The target is a rubrerythrin diiron-binding domain-containing protein from unclassified Anaerolineae.

Target sequence: MAFLEAADIVDLAMQLEKNGEAFYRAAAKKAASSEIQSLFEDLADQEVKHYAVFSKLREDTRHRVLMSNEEWDWYVGYLNATVDSALFKGPDKALAAAEQVADEKEAVRMAIGFEKETLLFFYDMRDMVPAPDRSFVDKVVAEEKSHIRRLAGFL

Starting minibinder sequence: DDEELEELRRAVKRTLREMTRIFREAERRGVDAEEELRRGWSTLLDLLARLYREAQRQILRRVFGAR

Predicted starting complex, target first:
Amino acid sequence: MAFLEAADIVDLAMQLEKNGEAFYRAAAKKAASSEIQSLFEDLADQEVKHYAVFSKLREDTRHRVLMSNEEWDWYVGYLNATVDSALFKGPDKALAAAEQVADEKEAVRMAIGFEKETLLFFYDMRDMVPAPDRSFVDKVVAEEKSHIRRLAGFL
Amino acid sequence: DDEELEELRRAVKRTLREMTRIFREAERRGVDAEEELRRGWSTLLDLLARLYREAQRQILRRVFGAR
């Protein structure tokens, strides 16, 4: 059963990068520390580069991903767990595990949470694109891991 | 604001359930449901993008008082 367009997955990846850029730009405007402001602006710039990577991949994505009912059931389980996570149940629950620290450190912790969810999505996406295209995804995954390390350095 | 995020979460879950029903019905009856699944897939991915954006927006408002 030909079901999933790989282009749609890449479209979601592109939208996630655009959302990430917007998040970091807004956070940078509000950051009190120039060091954290510079971090957020740099991360926003990298999301723009990732958007361009996926946009290039999007131009050539005509492959379809076939899923069995069992594979679909596993994917449904993953997505239910994702949308049921604290990150998507409102700010109070998203921040419940956060320590009582400066406001911009709370933004750093939340940024790490979103980077982790995005990273998991890109790992799943990697398996859905053809083997020749996986290097584009791997490059972005490596940079997203670096984002987490840089953000963690400010906690 | 919390209501908007919960509506998006419910819409994702509803779409997943509907696509699961279509998957299983199509296999059980041996029919092609490609168009219905494609529409559901596109809807699902759009809802996920909107869910991430709304969650990020609410976090920024909570932390910085952004609008």

Every structure and binding change below is a computational prediction, and none has been checked by measurement.

## Variant 1

Problem: Binder Y52 touches target L16, F88 and E117; R53 meets target N19; Q56 meets target F23 and F114; and F64 lies against target A27, K30, E104 and A107. Might Y52Q, R53E, Q56M and F64Y make a weaker binder?

Solution: Not weaker; stronger, in fact, by prediction, and this becomes the working design. Binder Q52 hydrogen-bonds to target N19, which E53 and M56 also touch. Y64 hydrogen-bonds to target E104, and binder R62 gains a salt bridge with target E106. Adding polar partners while keeping most of the packing probably helps, though no swap is isolated.

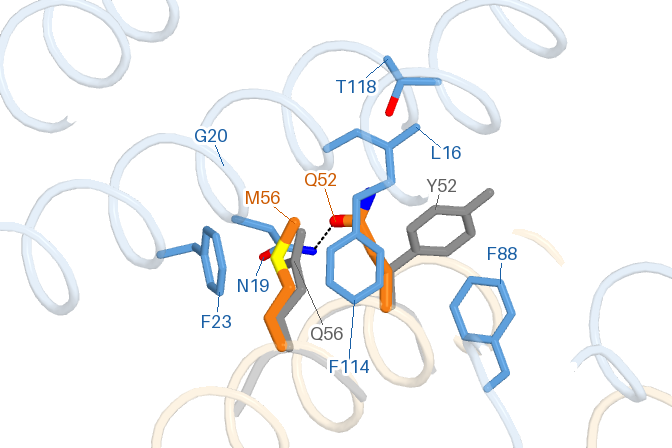
Y52Q and Q56M near target L16, N19, F23 and F88, with old side chains gray, new ones orange and target residues blue. Dashes in these pictures mark polar contacts in a single prediction; the description keeps to bonds found in a majority of the models.

## Variant 2

Problem: Binder L60 rests on target F23 and A27, while R62 touches target P91 and pairs with E106. Is L60Y with R62M an improvement or a regression?

Solution: A large predicted regression. The binder cannot be reliably placed, so no contacts explain it. Tyrosine may be too bulky for the leucine's site, and methionine cannot form a salt bridge.

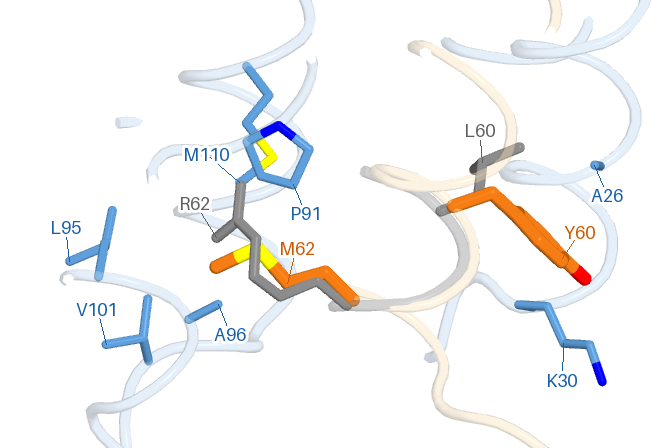
R62M and L60Y near target A26, K30, P91 and L95.

## Variant 3

Problem: Binder Q52 contacts target L16, N19 and F88; I59 meets target M110 and F114; and L60 meets target F23 and A27. Would ordering Q52K, I59K and L60Y give a better binder?

Solution: No, a far worse one is predicted, and its position on the target is uncertain. Burying lysines against nonpolar residues is probably costly. L60Y again accompanies a loss, but is not tested alone.

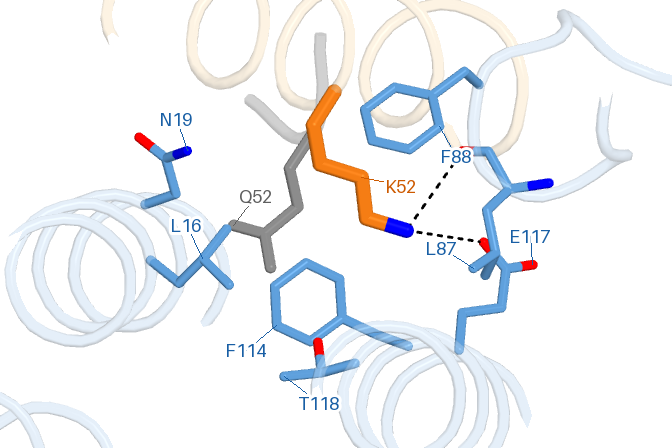
Q52K near target L16, N19, F88 and E117.

## Variant 4

Problem: Binder A49 touches target Q15 and hydrogen-bonds through its backbone to target N19. L51 covers target V83 and F88, and R62 contacts target P91 and E106. Does binding survive A49M, L51M and R62N intact?

Solution: No, predicted binding weakens sharply. Binder M49 adds target L12 and L16, and M51 keeps the leucine's partners, but N62 loses the salt bridge. Binder R9 also loses its hydrogen bond to target V83. These polar losses may outweigh the extra packing.

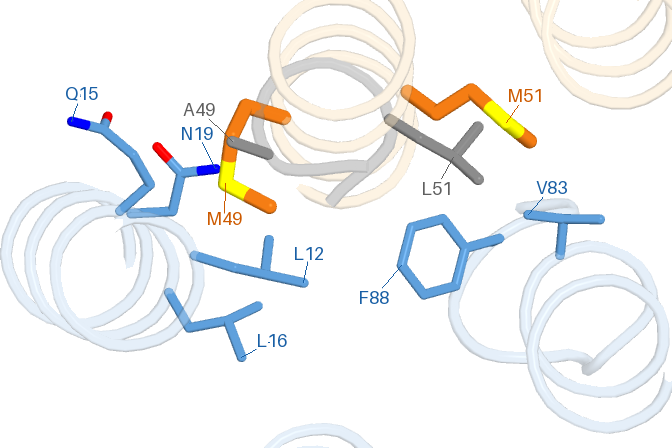
A49M and L51M near target L12, Q15, V83 and F88.

## Variant 5

Problem: Midway along the binder's second helix, L45 sits on target D8, I9 and L12, L48 on target L79, and L51 on target V83 and F88. Might L45A, L48N and L51F weaken binding?

Solution: Yes, it is predicted to be much weaker. Binder N48 and F51 keep the same neighbors, but A45 makes no lasting contact, and R38 loses its salt bridge with target E5. Alanine probably leaves a nonpolar patch uncovered.

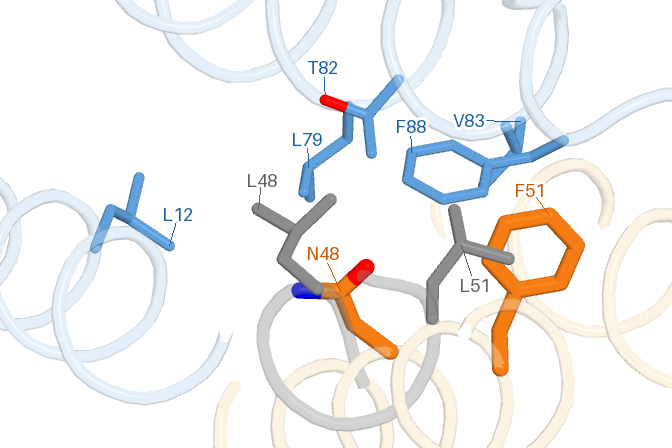
L51F and L48N near target L79, V83 and F88.

## Variant 6

Problem: Binder L5, L37 and E53 touch target F88, F3 and N19 respectively, and I59 meets target M110 and F114. Are L5T, L37W, E53Y and I59L together an improvement or a regression?

Solution: A steep regression, as computed. Binder W37 adds target A2, W72 and a hydrogen bond to the F3 backbone. Y53 stays on target N19, L59 adds target F23, and T5 only grazes target F88 and K89. Binder R9 and K13 lose contacts with target V83, which may offset the gains.

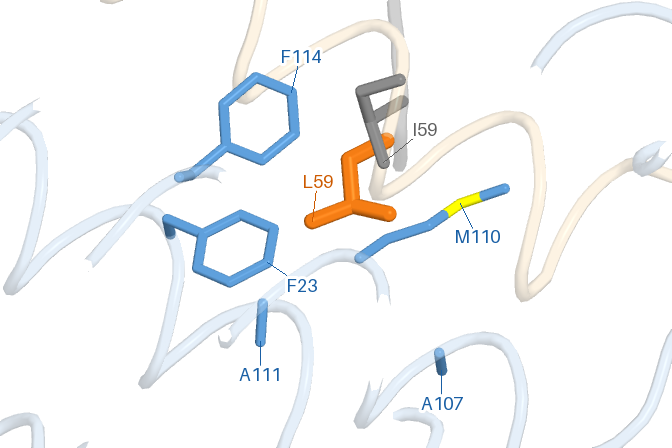
I59L near target F23, M110 and F114.

## Variant 7

Problem: On the binder's first helix, T20 leans on and hydrogen-bonds to target W72, and E27 hydrogen-bonds to target N69. Would ordering T20V with E27L give a better binder?

Solution: No, a much worse one is expected, and no dependable binding position emerges. Neither new side chain can hydrogen-bond, which suggests that at least one of these bonds helps seat the helix.

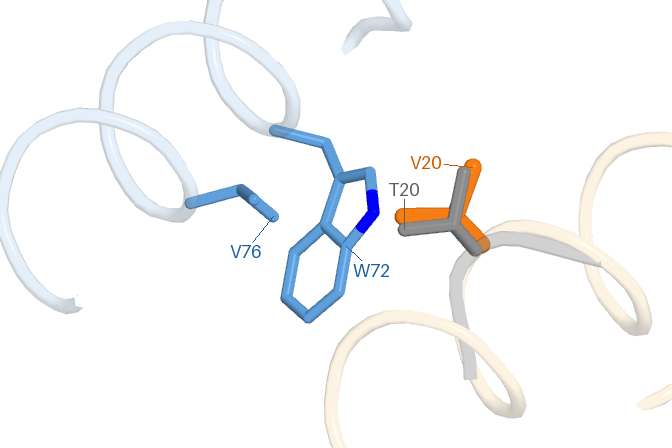
T20V near target W72 and V76, with the variant overlaid on the earlier design's pose.

## Variant 8

Problem: Binder R9 hydrogen-bonds to the target's V83 backbone and pairs with its D84. L37 touches target F3, A49 meets target Q15 and N19, and Q52 contacts target L16, N19 and F88. Does binding survive R9I, L37I, A49K and Q52Y intact?

Solution: No, modelled binding falls greatly, and the complex is too uncertain to show new contacts. Losing the arginine's polar links is one plausible cause.

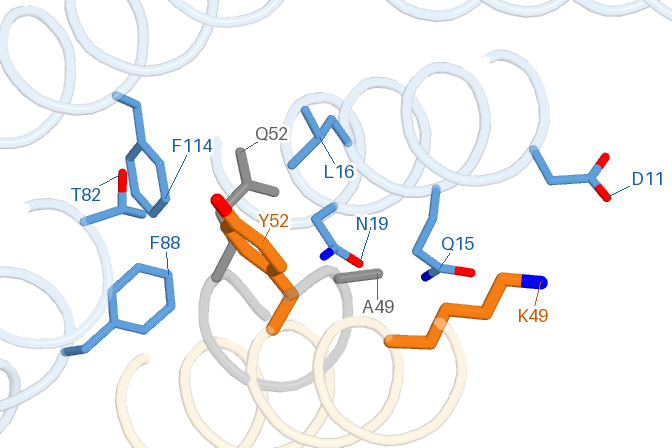
Q52Y and A49K near target Q15, L16, N19 and F88.

## Variant 9

Problem: Binder W41 nestles among target F3, L4, M67, W72 and Y75 and hydrogen-bonds to the F3 backbone. Binder S42 has no stable partner. Might W41F with S42R make a weaker binder?

Solution: No, a stronger one is predicted, and both swaps join the working design. Binder F41 touches target L4 and I9, while R42 forms salt bridges with target E5 and D8. The gain may come from pairing with this acidic patch, from an easier fit for the smaller ring, or both.

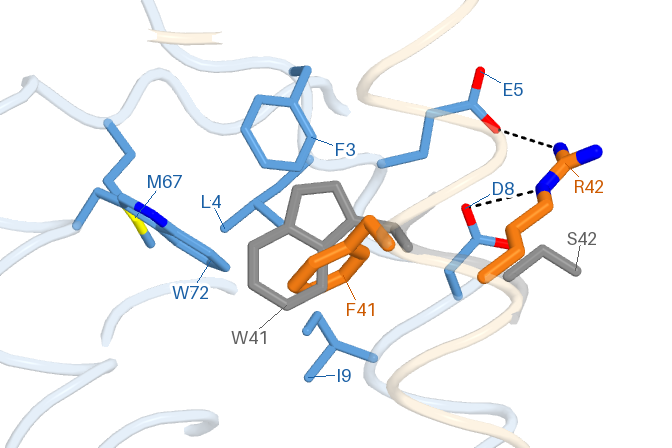
W41F and S42R near target L4, E5, D8 and I9.

## Variant 10

Problem: Binder F23 lies against target M1, F3, S68, N69 and W72, and V63 against target A102, D103 and A107. Is F23Y with V63N an improvement or a regression?

Solution: A major predicted regression. Binder Y23 gains hydrogen bonds to target N69, but N63 trades the valine's partners for target E106. Binder L16 also leaves target W72, and Y64 leaves target A27. The new bonds apparently do not repay the lost packing.

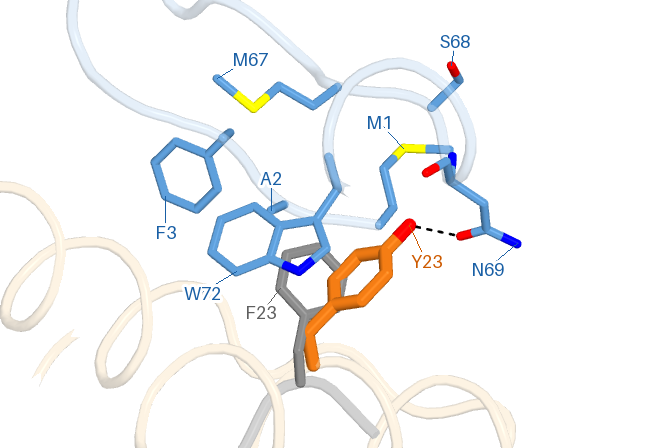
Binder F23Y near target M1, A2, N69 and W72.

## Variant 11

Problem: Binder F41 touches target L4 and I9, and R42 pairs with target E5 and D8. Would ordering F41E with R42K give a better binder?

Solution: No, the prediction is far worse. Binder E41 hydrogen-bonds to the target's E5 backbone but sits near its acidic D8, and K42 pairs only with that D8. Charge repulsion and the missing ring are likely costs.

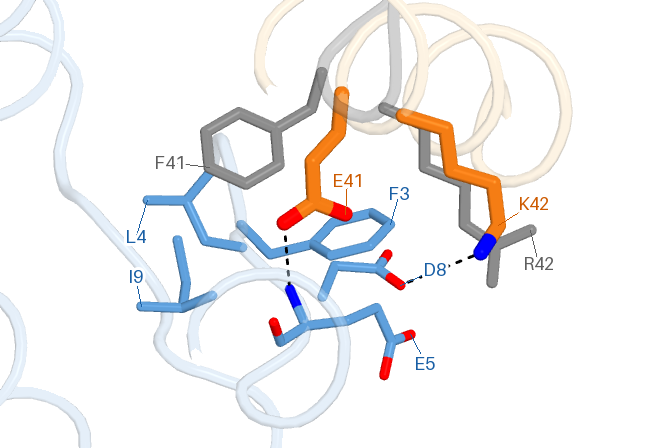
F41E and R42K near target L4, E5 and D8.

## Variant 12

Problem: Binder R24 pairs with target D73, and R38 with target E5. F41 touches target L4 and I9, and M56 meets target N19, F23 and F114. Does binding survive R24K, R38E, F41W and M56Y intact?

Solution: No, it is expected to weaken severely. Binder K24 keeps its salt bridge, W41 regains most of its earlier contacts, and Y56 adds target G20. E38 pairs with target R64 but lies near target E5, which loses its bridges to binder positions 38 and 42. That charge mismatch may contribute.

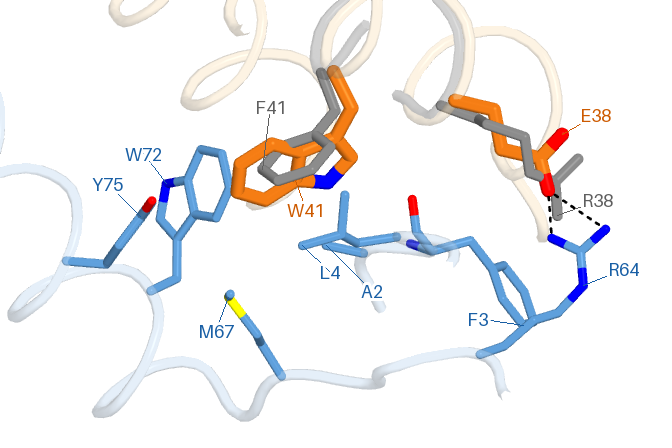
F41W and R38E near target F3, R64, W72 and Y75.

## Variant 13

Problem: Binder L5 touches target F88, R9 bonds with target V83 and D84, E34 pairs with target R64, and L37 meets target F3. Might L5I, R9N, E34R and L37M weaken binding?

Solution: Yes, greatly, by prediction. Binder I5 shifts to target K89 and G90, R34 to target F3, and M37 to target A2 and W72. N9 keeps the hydrogen bond to target V83. The salt bridges from binder positions 9 and 34 disappear, plausibly explaining part of the drop.

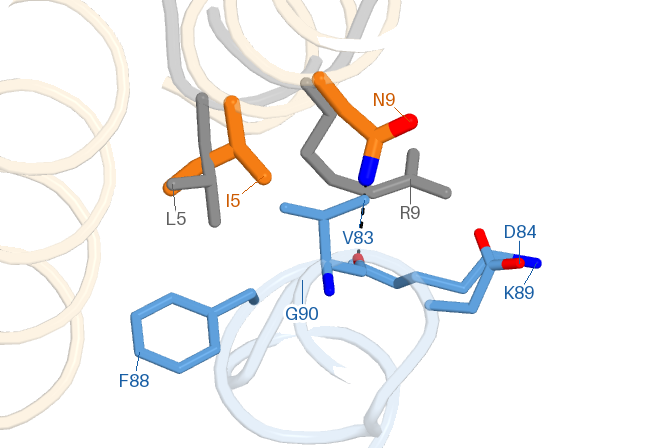
R9N and L5I near target V83, D84, F88 and K89.

## Variant 14

Problem: Binder F23 contacts target M1, F3, S68, N69 and W72, and L45 covers target D8, I9 and L12. A66, in the binder's tail, has no stable partner. Are F23M, L45F and A66I together an improvement or a regression?

Solution: A predicted improvement, and all three enter the working design. Binder M23 rests on target A2 and W72, F45 adds target L4, and I66 reaches target A26 and K30. Broader nonpolar coverage probably helps, though each swap's share is unknown.

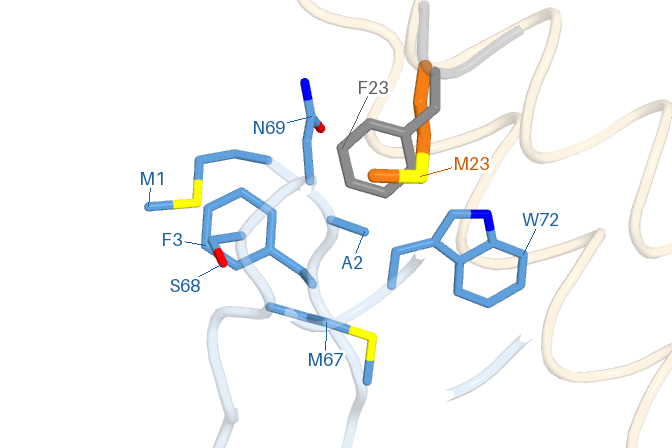
Binder F23M near target A2, F3, N69 and W72.

## Variant 15

Problem: Binder F41 touches target A2, F3, L4 and W72; R42 pairs with target D8; and F45 covers target L4, D8, I9 and L12. Would ordering F41M, R42Q and F45E give a better binder?

Solution: No, it is computed to be much worse. Binder M41 keeps only target L4 and W72, Q42 merely brushes target D8, and E45 brings negative charge beside that aspartate. Repulsion probably compounds the lost aromatic packing and salt bridge.

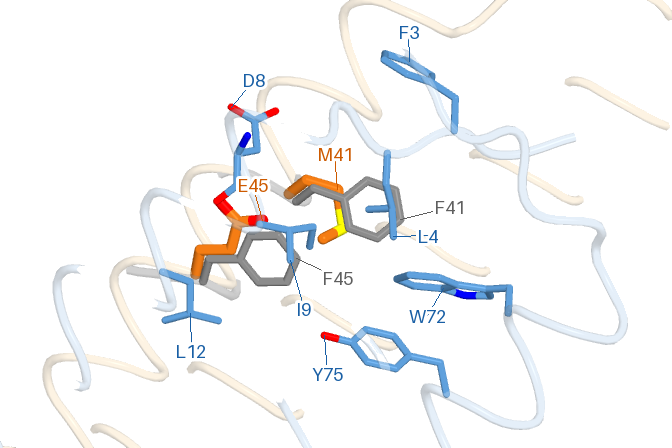
F45E and F41M near target L4, D8, L12 and W72.

## Variant 16

Problem: Binder L16 lies on target W72 and L79, and I59 on target F23, A107 and M110. Does binding survive L16M with I59V intact?

Solution: Yes, predicted binding is about level, so the working design stays unchanged. Binder M16 adds target V76, and V59 adds target P91 and F114, while V12 leaves target V83. Both sites seem to tolerate these modest nonpolar swaps.

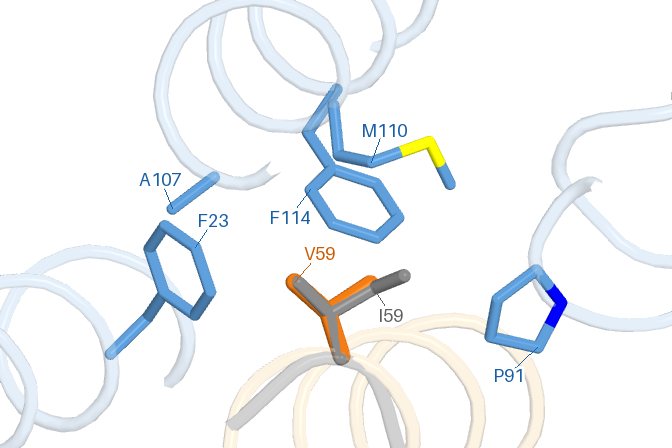
I59V near target F23, P91, M110 and F114.

## Variant 17

Problem: Binder L16 and I59 start from those same contacts, and R28 has no lasting hold on the target. Might L16M, R28E and I59V make a weaker binder?

Solution: Not weaker, just about equivalent in the prediction, and none is carried forward. Binder M16 again adds target V76, and V59 adds target F114. E28 also lacks a stable partner, probably why reversing its charge matters little.

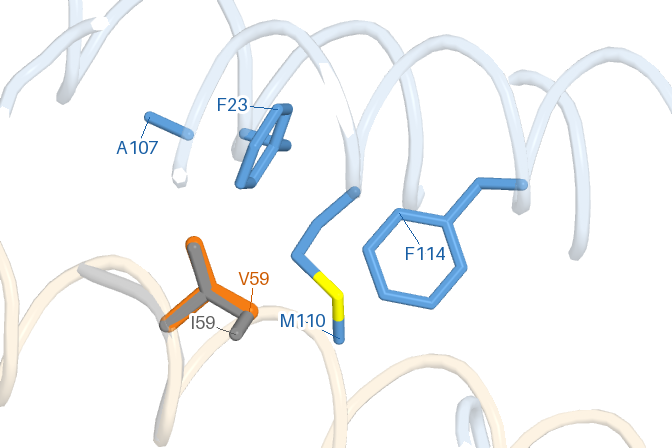
I59V near target F23, A107, M110 and F114.

## What the target wants

The best design carries Y52Q, R53E, Q56M, F64Y, W41F, S42R, F23M, L45F and A66I. It is predicted to bind far better than the start, with a confidently modelled interface.

Final sequence: DDEELEELRRAVKRTLREMTRIMREAERRGVDAEEELRRGFRTLFDLLARLQEEAMRQILRRVYGIR

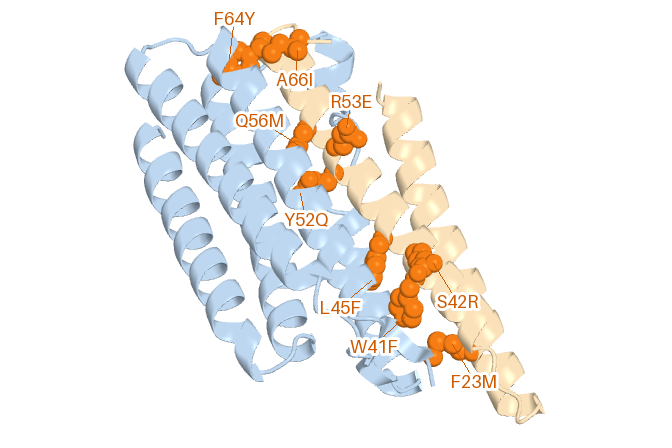
The final complex, with the target pale blue, the binder pale orange and the changed side chains as orange spheres.

On the binder's second helix, the predictions favor phenylalanines at 41 and 45 over target L4, I9, L12 and W72, with arginines at 38 and 42 facing target E5 and D8. Further along, they favor nonpolar side chains at binder 48, 51, 56, 59, 60, 63 and 66, covering the target from L79 and F88 to F23 and A26. On the first helix, nonpolar residues at 16 and 23 suit target W72.

They also favor matched polar partners: binder R9 with target V83 and D84, T20 with target W72, E27 with target N69, E34 with target R64, Q52 with target N19, and Y64 with target E104.

They disfavor acidic side chains near target E5 and D8, charged or polar ones at the nonpolar positions, alanine at binder 45 and tyrosine at binder 60. Extra contacts alone do not ensure better predicted binding, and because the swaps come in groups, each single-position preference remains an inference.